Tuning a minibinder against a Leptospira lipoprotein

A binder for this site on the TIGR04452 family lipoprotein from Leptospira faces a mixed chemical problem. Helices present a greasy surface of leucine, alanine and glycine, right beside arginines and aspartates that are costly to pull away from water. Our 76-residue minibinder has to accommodate both.

Target sequence: MKYFKFLLFIFLFINCNNLGKSGIGEETILGRDIFDELNVYIGIFAQDVANDRVNYSRRLTDIAILSRWYDAMGVRYQKRDLSFNRKKAKSCITLTSSYLLATRDATGTLLLAAGCKLDPVAPYPLP

Starting binder: SFDDEAEDALDAVLDFMREVAPDVEFEVVDEEIDEERERATYVISYKNRDGNTKYLKVEIFREDGEIMASISPAAQ

In silico complex, binder last:
């Protein structure tokens, strides 16, 4: 079986020590935290829509399209208790959210999210 | 050959993109294959919901014996 692995190449190598990276337990991030972070960006975008009187109707559909952002990135609500690689997850969130806010292109955001699809790390902690 | 593997990988990437965005049409508008380096770059165009043509770059390359794909924004 062939596997496609999508690599987000390089983002800015300069700084990015995430919180707790020196700690043993901070190499992962829970799906719920990824899901919640995406919801923040959807909320920011929705606020932007509320303020755009010219494009309001088109932007409402864009919000509905963004409901698929979780699925495209592999972090549906049902995976909230699974663990993911923290560095990759943060890179994917940054790529897609920065693109959305800079371009307002919901379609492109989904396509980039699909190219950055996350897989849970093993072992899978189930409740 | 790498050329064949890159075409198969691109087709799989395009199929996945169509699954994610089924009402969007994608077109390969540029192709650059370096068989010796085992790296291929494709530029894909689509129209966003504003009617603007947008571009994505799909890079296919071999890493540790496996074919890998990367999708990023393109400025064409």
């Amino acid at each position: 079986m062939k596997y496609f692995k999508f690599l987000l190449f390089i983002f800015l190598f300069i700084n990015c020590n995430n919180l707790g990276k020196s700690g043993i337990g901070e190499e992962t991030i829970l799906g719920r935290d990824i899901f919640d972070e995406l919801n923040v960006y959807i909320g920011i975008f929705a606020q932007d829509v509320a303020n755009d009187r010219v494009n309001y109707s088109r932007r409402l559909t864009d919000i509905a399209i963004l409901s698929r952002w979780y699925d495209a990135m592999g972090v549906r609500y049902q995976k909230r208790d699974l663990s993911f690689n923290r560095k990759k997850a943060k890179s994917c969130i940054t790529l897609t959210s920065s693109y959305l806010l800079a371009t307002r292109d919901a379609t492109g955001t989904l396509l980039l999210a699909a190219g950055c699809k996350l897989d849970p790390v093993a072992p899978y902690p189930l409740p | 050959s790498f050329d064949d593997e890159a075409e198969d990988a691109l087709d799989a990437v395009l199929d996945f993109m169509r699954e994610v965005a089924p009402d969007v049409e994608f077109e390969v508008v540029d192709e650059e294959i370096d068989e010796e380096r085992e790296r291929a770059t494709y530029v894909i165009s689509y129209k966003n919901r504003d009617g603007n043509t947008k571009y994505l770059k799909v890079e296919i390359f071999r890493e540790d014996g496996e074919i890998m794909a990367s999708i990023s924004p393109a400025a064409q």

None of these binders has been made or tested, so every structure and binding effect here is a computed prediction.

At the start, binder Met17, Val20, Tyr46 and Leu56 cover the target's hydrophobic patch around Leu111. Binder Arg49 and Asp50 form salt bridges at the charged edge, while the fourth strand runs along target Lys5 to Leu7. Each variant is built on, and compared with, the best design so far, called the baseline.

1. Once p.Asp8Phe, p.Asp50Trp and p.Leu56Val are made, the binder is predicted to grip more loosely than the baseline. Tryptophan cannot reproduce the salt bridges from loop residue Asp50 to target Arg58 and Arg59, and valine has less reach toward target Leu111 and Leu112. Either could matter, but no reliable bound structure emerges.

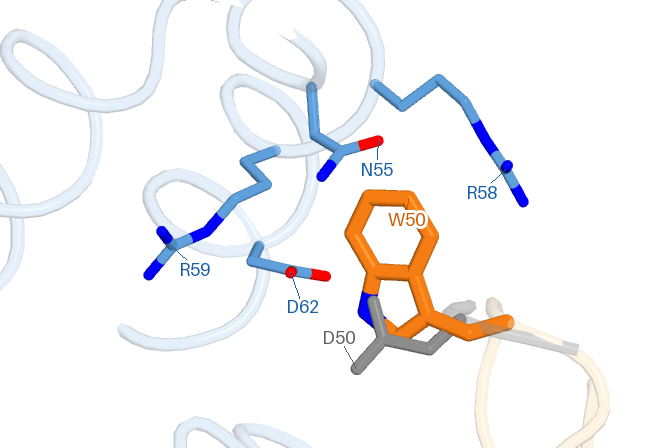
The p.Asp50Trp site, with the old side chain gray, the new one orange, and target residues including Arg58 and Arg59 blue. Each close-up shows one of several predicted models, with close polar atoms joined by dashes; the description keeps to bonds found in a majority of the models.

2. The p.Val13Thr variant is predicted to bind about as strongly, so the baseline stays. Val13, in the binder's first helix, rests against target Phe6. The similarly sized but polar threonine finds no lasting partner, and the binder shifts, suggesting that this contact is dispensable.

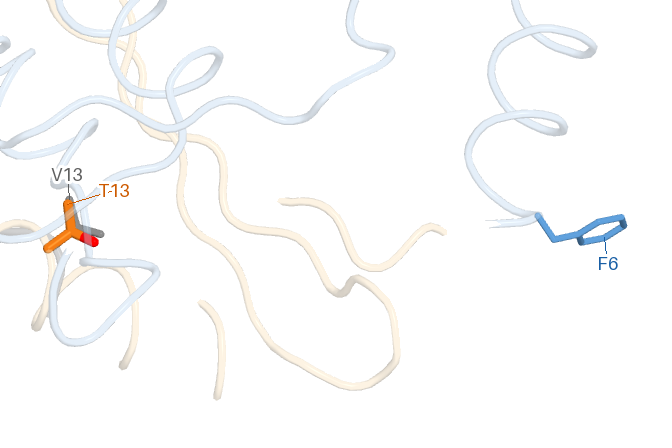
The p.Val13Thr mutation beside target Phe6.

3. If p.Val13Phe is made, the binder is expected to bind better. Position 13 leaves target Phe6 for Gly115, whose lack of a side chain plausibly makes room for a ring. As the binder resettles, its Tyr46 gains a hydrogen bond to target Tyr99, and its Phe16 and Ala21 reach target Ala72 and Leu110, although its Phe26 and Asn48 lose packing. This becomes the baseline.

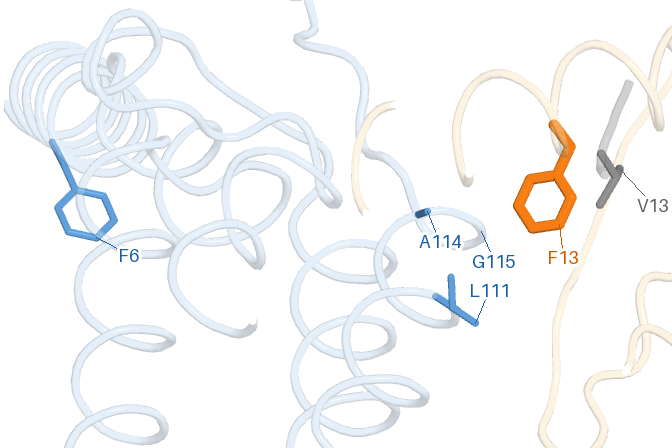
The p.Val13Phe mutation with target Phe6, Leu111, Ala114 and Gly115.

4. For p.Glu19Lys, p.Ala21Ile, p.Asn48His and p.Arg49Glu together, the computed call is strongly unfavorable. Binder Arg49 pairs with target Asp62, so glutamate there could turn attraction into repulsion. Lys19 likewise brings a positive charge near target Arg68. Both explanations are tentative, since the variant cannot be placed with confidence.

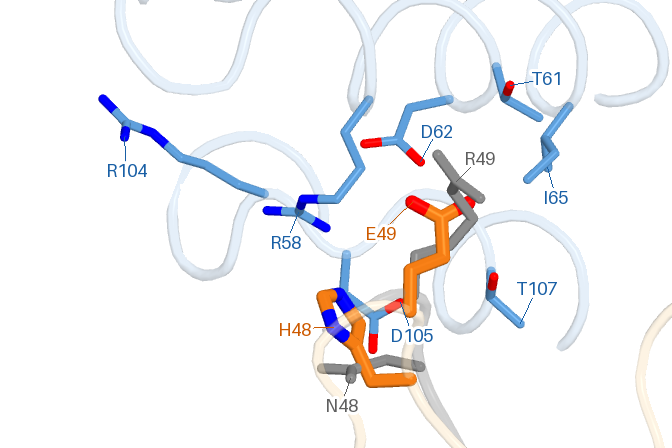
The p.Arg49Glu and p.Asn48His mutations, overlaid on the baseline pose near target Arg58, Asp62 and Asp105.

5. Once p.Phe26Tyr, p.Asp50Asn, p.Leu56Ile and p.Ile71Trp are made, the modelled grip is far looser. Neutralizing binder Asp50 removes its salt bridge to target Arg58, and tryptophan may be too bulky where Ile71, on the fourth strand, meets target Leu112 and Gly115. There is no dependable complex in which to check either idea.

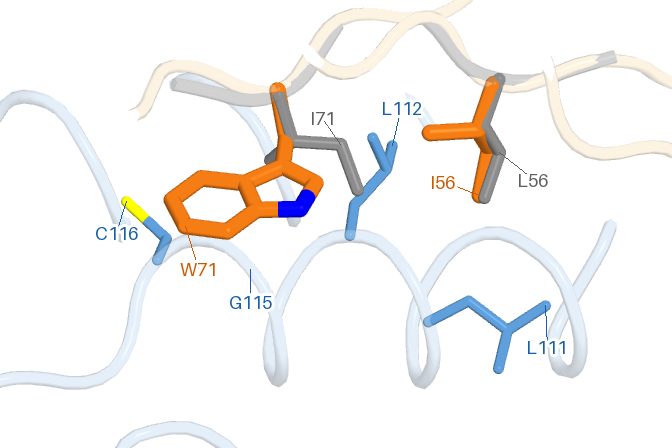
The p.Ile71Trp and p.Leu56Ile mutations, overlaid on the baseline pose near target Leu111, Leu112 and Gly115.

6. The variant with p.Ala21Met, p.Arg49Gln and p.Phe61Trp is predicted to bind much less strongly. In the baseline, binder Ala21 touches target Leu110, Arg49 pairs with target Asp62, and Phe61 has no regular partner. Glutamine gives up the charge pair, but the new geometry is uncertain and no single mutation can be blamed.

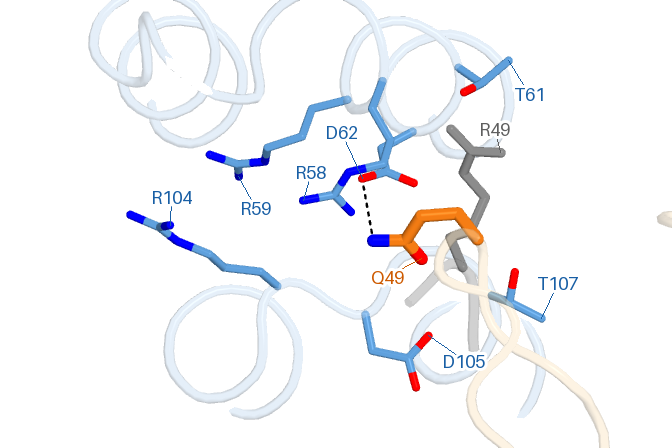
The p.Arg49Gln mutation with target Arg58, Asp62 and Thr107.

7. If p.Glu19Asp, p.Arg49Gln and p.Lys54Met are made, predicted binding is far worse. Binder Asp19 gains a salt bridge to target Arg68, while Gln49 leaves target Asp62 and contacts Arg58, Arg59 and the Arg104 backbone. Met54 only grazes the target, and in the shifted complex binder Phe16 loses target Ala114 and Lys117. A new salt bridge does not guarantee a net gain.

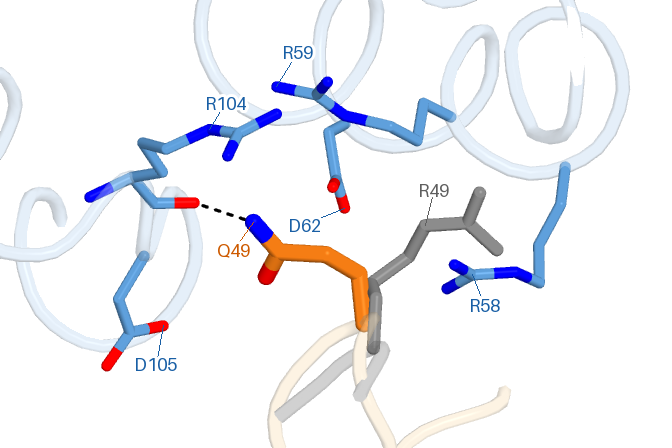
The p.Arg49Gln mutation near target Arg58, Arg59 and Arg104, with the old binder overlaid on the new pose.

8. Taken together, p.Ala21Met, p.Arg49Gln and p.Lys54Met receive a strongly unfavorable prediction. The binder loses positive charges near target Asp62 and Asp105, which may weaken attraction to these acids. It finds no convincing position on the target, and the individual effects remain entangled.

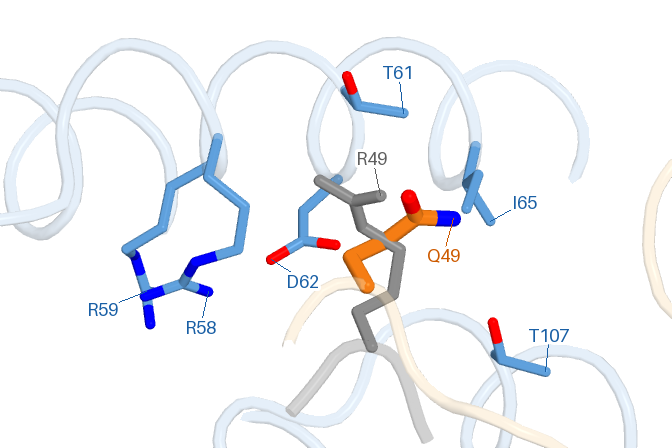
The p.Arg49Gln mutation with target Thr61, Asp62 and Ile65.

9. The p.Lys54Met variant, with no other change, is expected to bind much less strongly. Lys54, on the binder's third strand, only brushes target Asp105, and methionine similarly skims Asp105 and Tyr99, so direct contacts explain little. The binder shifts, however, losing packing against target Ala72 and Lys117. Lysine's charge may help orient it, and that loss could also contribute to variants 7 and 8.

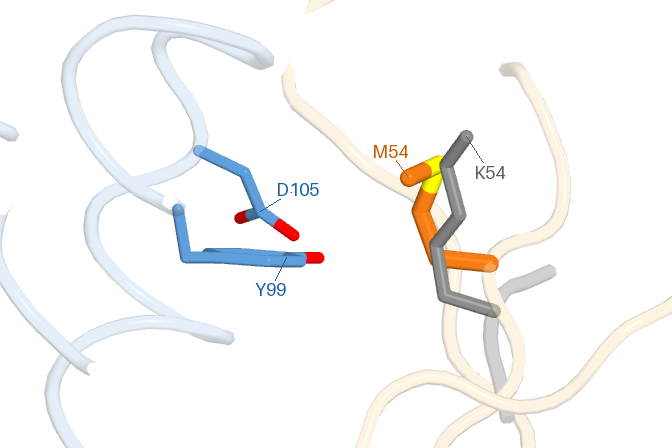
The p.Lys54Met mutation beside target Tyr99 and Asp105.

10. If p.Phe16Met is made, the binder is predicted to bind about equally well. The ring on the first helix lies against target Ala72, Ala114 and Lys117, whereas methionine makes only glancing contact with the latter two. Binder Val20 picks up target Ala114, perhaps compensating. The baseline keeps Phe16.

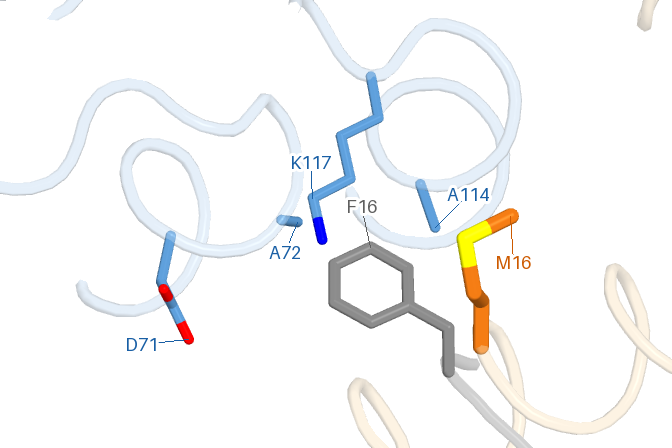
The p.Phe16Met mutation with target Ala72, Ala114 and Lys117.

11. For p.Arg49Tyr, the computed effect on binding is unfavorable. The binder's arginine lies along target Thr61 and Ile65, hydrogen-bonds to the Arg58 backbone and pairs with Asp62. Tyrosine merely leans on target Arg59, apparently too little to replace that network.

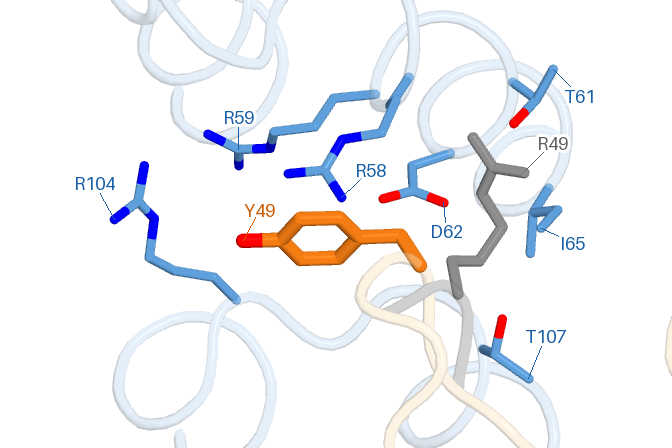
The p.Arg49Tyr mutation among target Arg58, Arg59, Thr61, Asp62 and Ile65.

12. Once p.Phe13Met, p.Leu56Met, p.Ile71Lys and p.Pro73Val are made, the predicted grip is about as tight as before. In a shifted complex, both methionines spread across the patch around target Leu111, and Lys71 lies against target Tyr99 and Leu112, presumably using its hydrocarbon stem. Val73 loses the proline's contacts with those same residues. Gains and losses may cancel, and the baseline stands.

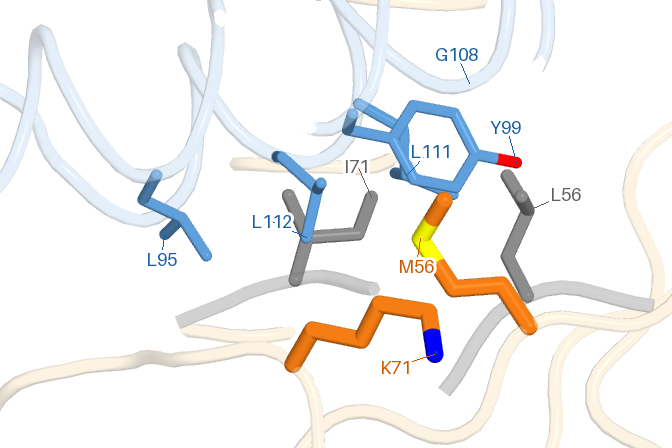
The p.Ile71Lys and p.Leu56Met mutations near target Tyr99, Leu111 and Leu112, with the old binder overlaid on the new pose.

13. The p.Tyr46Arg variant is predicted to bind far less strongly. From the binder's second strand, Tyr46 hydrogen-bonds to target Tyr99 and Asp105 while covering Thr107, Gly108 and Leu111. Arginine yields no trustworthy complex. A flexible, charged side chain probably cannot replace a ring and hydroxyl that serve the greasy and polar surfaces at once.

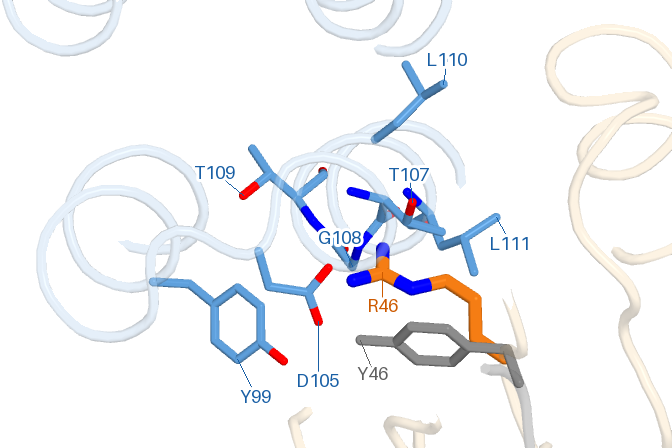
The p.Tyr46Arg mutation, overlaid on the baseline pose near target Tyr99, Asp105 and Leu111.

14. If p.Pro73Ile is made, modelled binding is far worse. Binder Pro73 nestles against target Tyr99 and Leu112, and with isoleucine the binding mode becomes uncertain. The larger side chain may fit poorly here. Proline itself is not always required, since variant 12 tolerates valine alongside other changes.

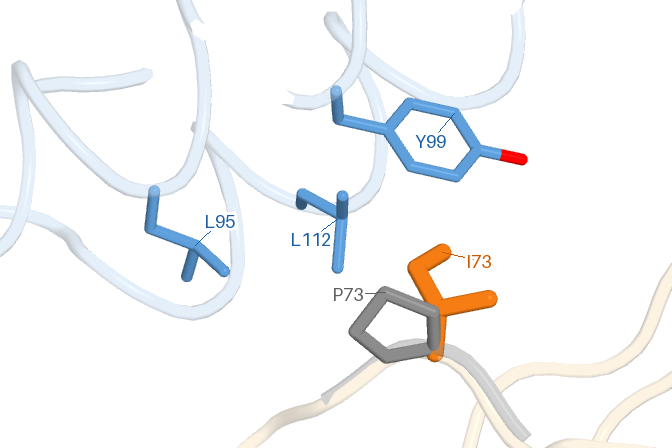
The p.Pro73Ile mutation, overlaid on the baseline pose near target Leu95, Tyr99 and Leu112.

15. For p.Phe16Lys, p.Val24Leu and p.Leu56Val, the prediction is strongly unfavorable. Binder Lys16 puts a like charge near target Lys117, Leu24 adds bulk by target Thr107, and Val56 shortens a side chain that meets target Leu111 and Leu112. No reliable structure distinguishes these effects. Variant 1 also carries Val56, but neither isolates it.

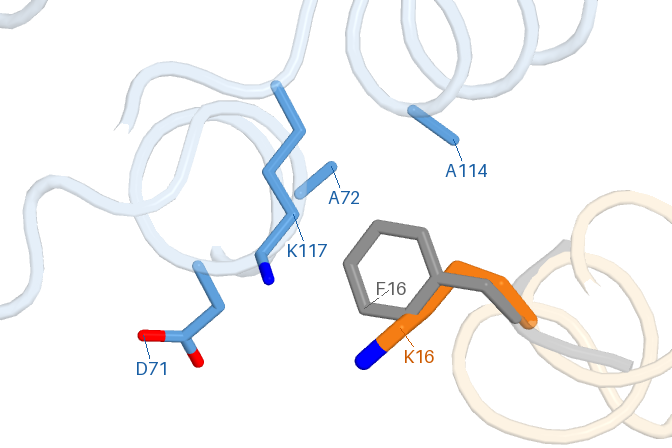
The p.Phe16Lys mutation, overlaid on the baseline pose near target Ala72, Ala114 and Lys117.

16. Once p.Phe16Met, p.Ala21Met, p.Arg49Gln and p.Ile71Leu are made, the binder is expected to grip more tightly. Met21 reaches from its loop across target Thr107, Leu110 and Leu111, and Gln49 trades the salt bridge for hydrogen bonds to target Asp62, Thr107 and the Arg104 backbone. Met16 retains target Ala114, and Leu71 retains Leu112 and Gly115. Binder Phe26 also regains target Leu111, and Asn48 bonds to target Asp105. All four mutations enter the baseline and share the credit. Met21 and Gln49 also occur in the poorly faring variants 6 and 8, so the accompanying mutations matter.

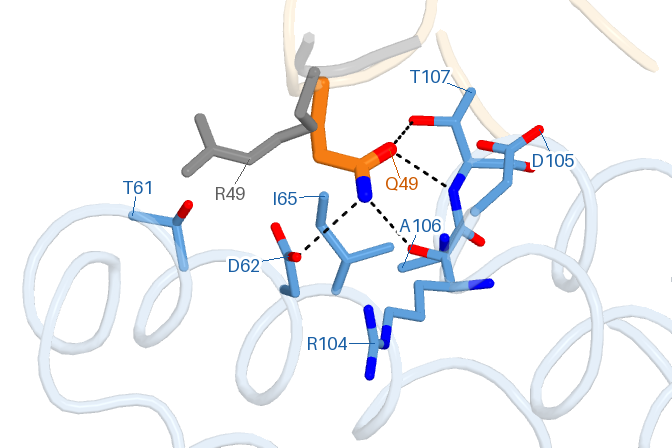
The p.Arg49Gln mutation with target Asp62, Ile65, Arg104 and Thr107.

17. The variant with p.Glu19Asp, p.Val20Leu, p.Lys54Met and p.Phe61Trp is predicted to bind much less strongly. Binder Leu20 keeps its backbone hydrogen bond to target Arg68 but leaves Leu110 and Ala114 for Ala72. As the binder moves, its Met16 loses target Ala114 and its Asn48 loses Asp105. Asp19 and Trp61 find no stable partners. Met54 still touches target Asp105, though without a charge, making it a suspect given variant 9.

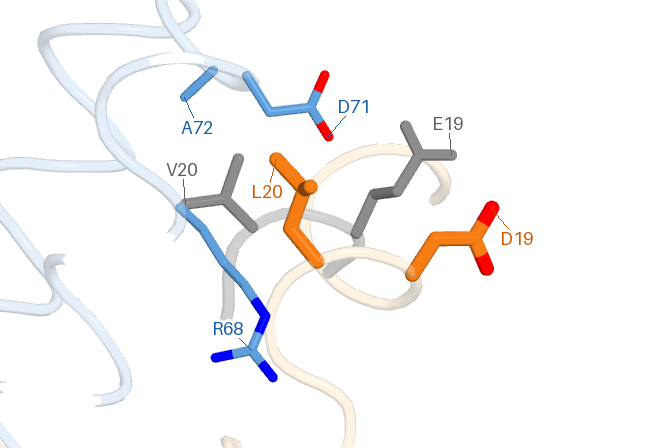
The p.Val20Leu and p.Glu19Asp mutations near target Arg68, Asp71 and Ala72, with the old binder overlaid on the new pose.

18. If p.Phe13Val, p.Phe61Trp and p.Ala69Ser are made, predicted binding is better, and all three are carried forward. Binder position 13 returns to valine and gives up target Gly115, while strand positions 61 and 69 lack persistent target contacts both before and after. The contacts do not explain this gain.

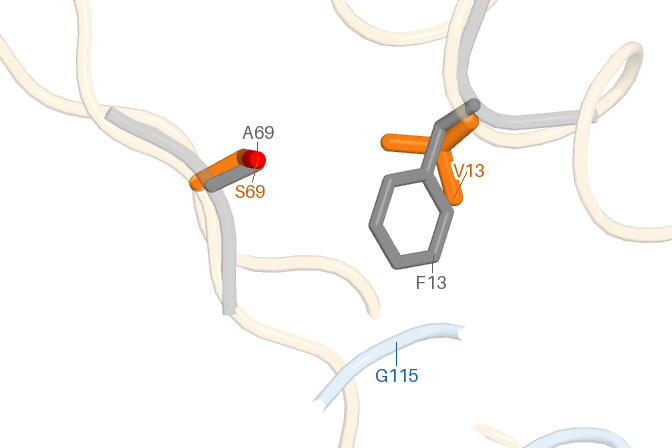
The p.Phe13Val and p.Ala69Ser mutations, shown with target Gly115.

19. For p.Met21Ala, p.Asn48Leu, p.Leu56Tyr and p.Pro73Met, the computed call is strongly unfavorable. Alanine lacks the reach of binder Met21 toward target Thr107 and Leu111, and leucine's side chain cannot hydrogen-bond to target Asp105. Tyr56 and Met73 may also crowd target Leu112. With no clear bound arrangement, these remain inferences.

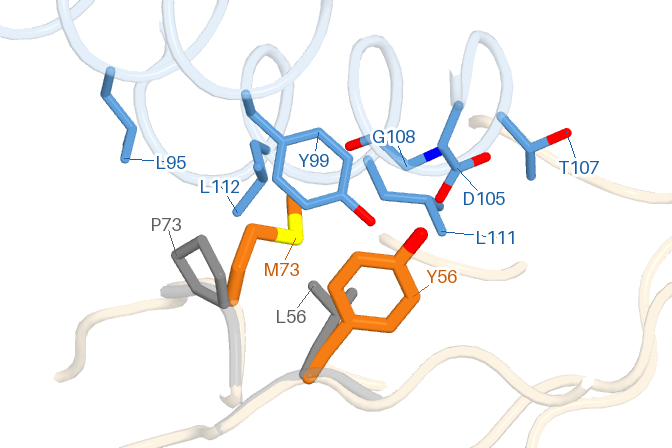
The p.Leu56Tyr and p.Pro73Met mutations, overlaid on the baseline pose near target Leu95, Tyr99, Leu111 and Leu112.

The best design overall is variant 18, predicted to bind far better than the start, with a confidently modelled interface. It carries p.Phe16Met, p.Ala21Met, p.Arg49Gln, p.Phe61Trp, p.Ala69Ser and p.Ile71Leu.

Final binder: SFDDEAEDALDAVLDMMREVMPDVEFEVVDEEIDEERERATYVISYKNQDGNTKYLKVEIWREDGEIMSSLSPAAQ

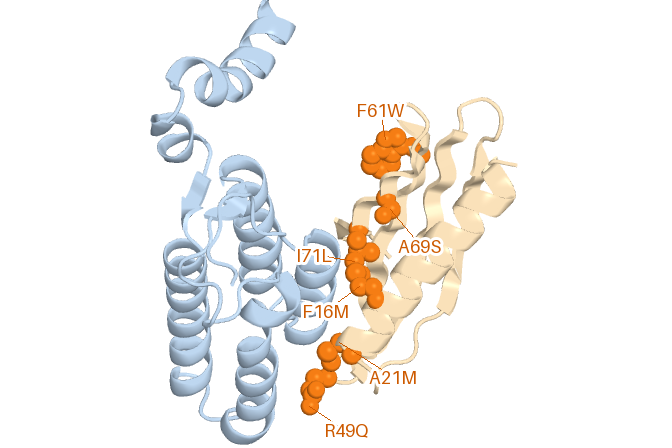
The final complex, with the target pale blue, the binder pale orange, and side chains that differ from the start as orange spheres.

So what does this target want? The predictions favor a fitted hydrophobic cover for target Leu110, Leu111, Leu112, Ala114 and Gly115. The binder supplies it with flexible methionines at 16, 17 and 21, valine at 20, phenylalanine at 26 and leucines at 56 and 71. Compact Pro73 extends the cover to target Leu95 and Tyr99.

At the polar edge, they favor binder Tyr46 linking target Tyr99 and Asp105, with hydrogen-bonding Asn48 and positive Lys54 beside that same aspartate. Binder Asp50 offers a negative charge to target Arg58. Position 49 suits a long polar side chain lying along target Thr61 and Ile65, either arginine or, in suitable company, glutamine.

The clearest things to avoid are those predicted to weaken binding on their own: arginine at binder position 46, tyrosine at 49, methionine at 54 and isoleucine at 73. Reversing the charge at 49, neutralizing 50, shortening 56 and placing tryptophan at 71 also look risky, although that evidence comes only from combinations.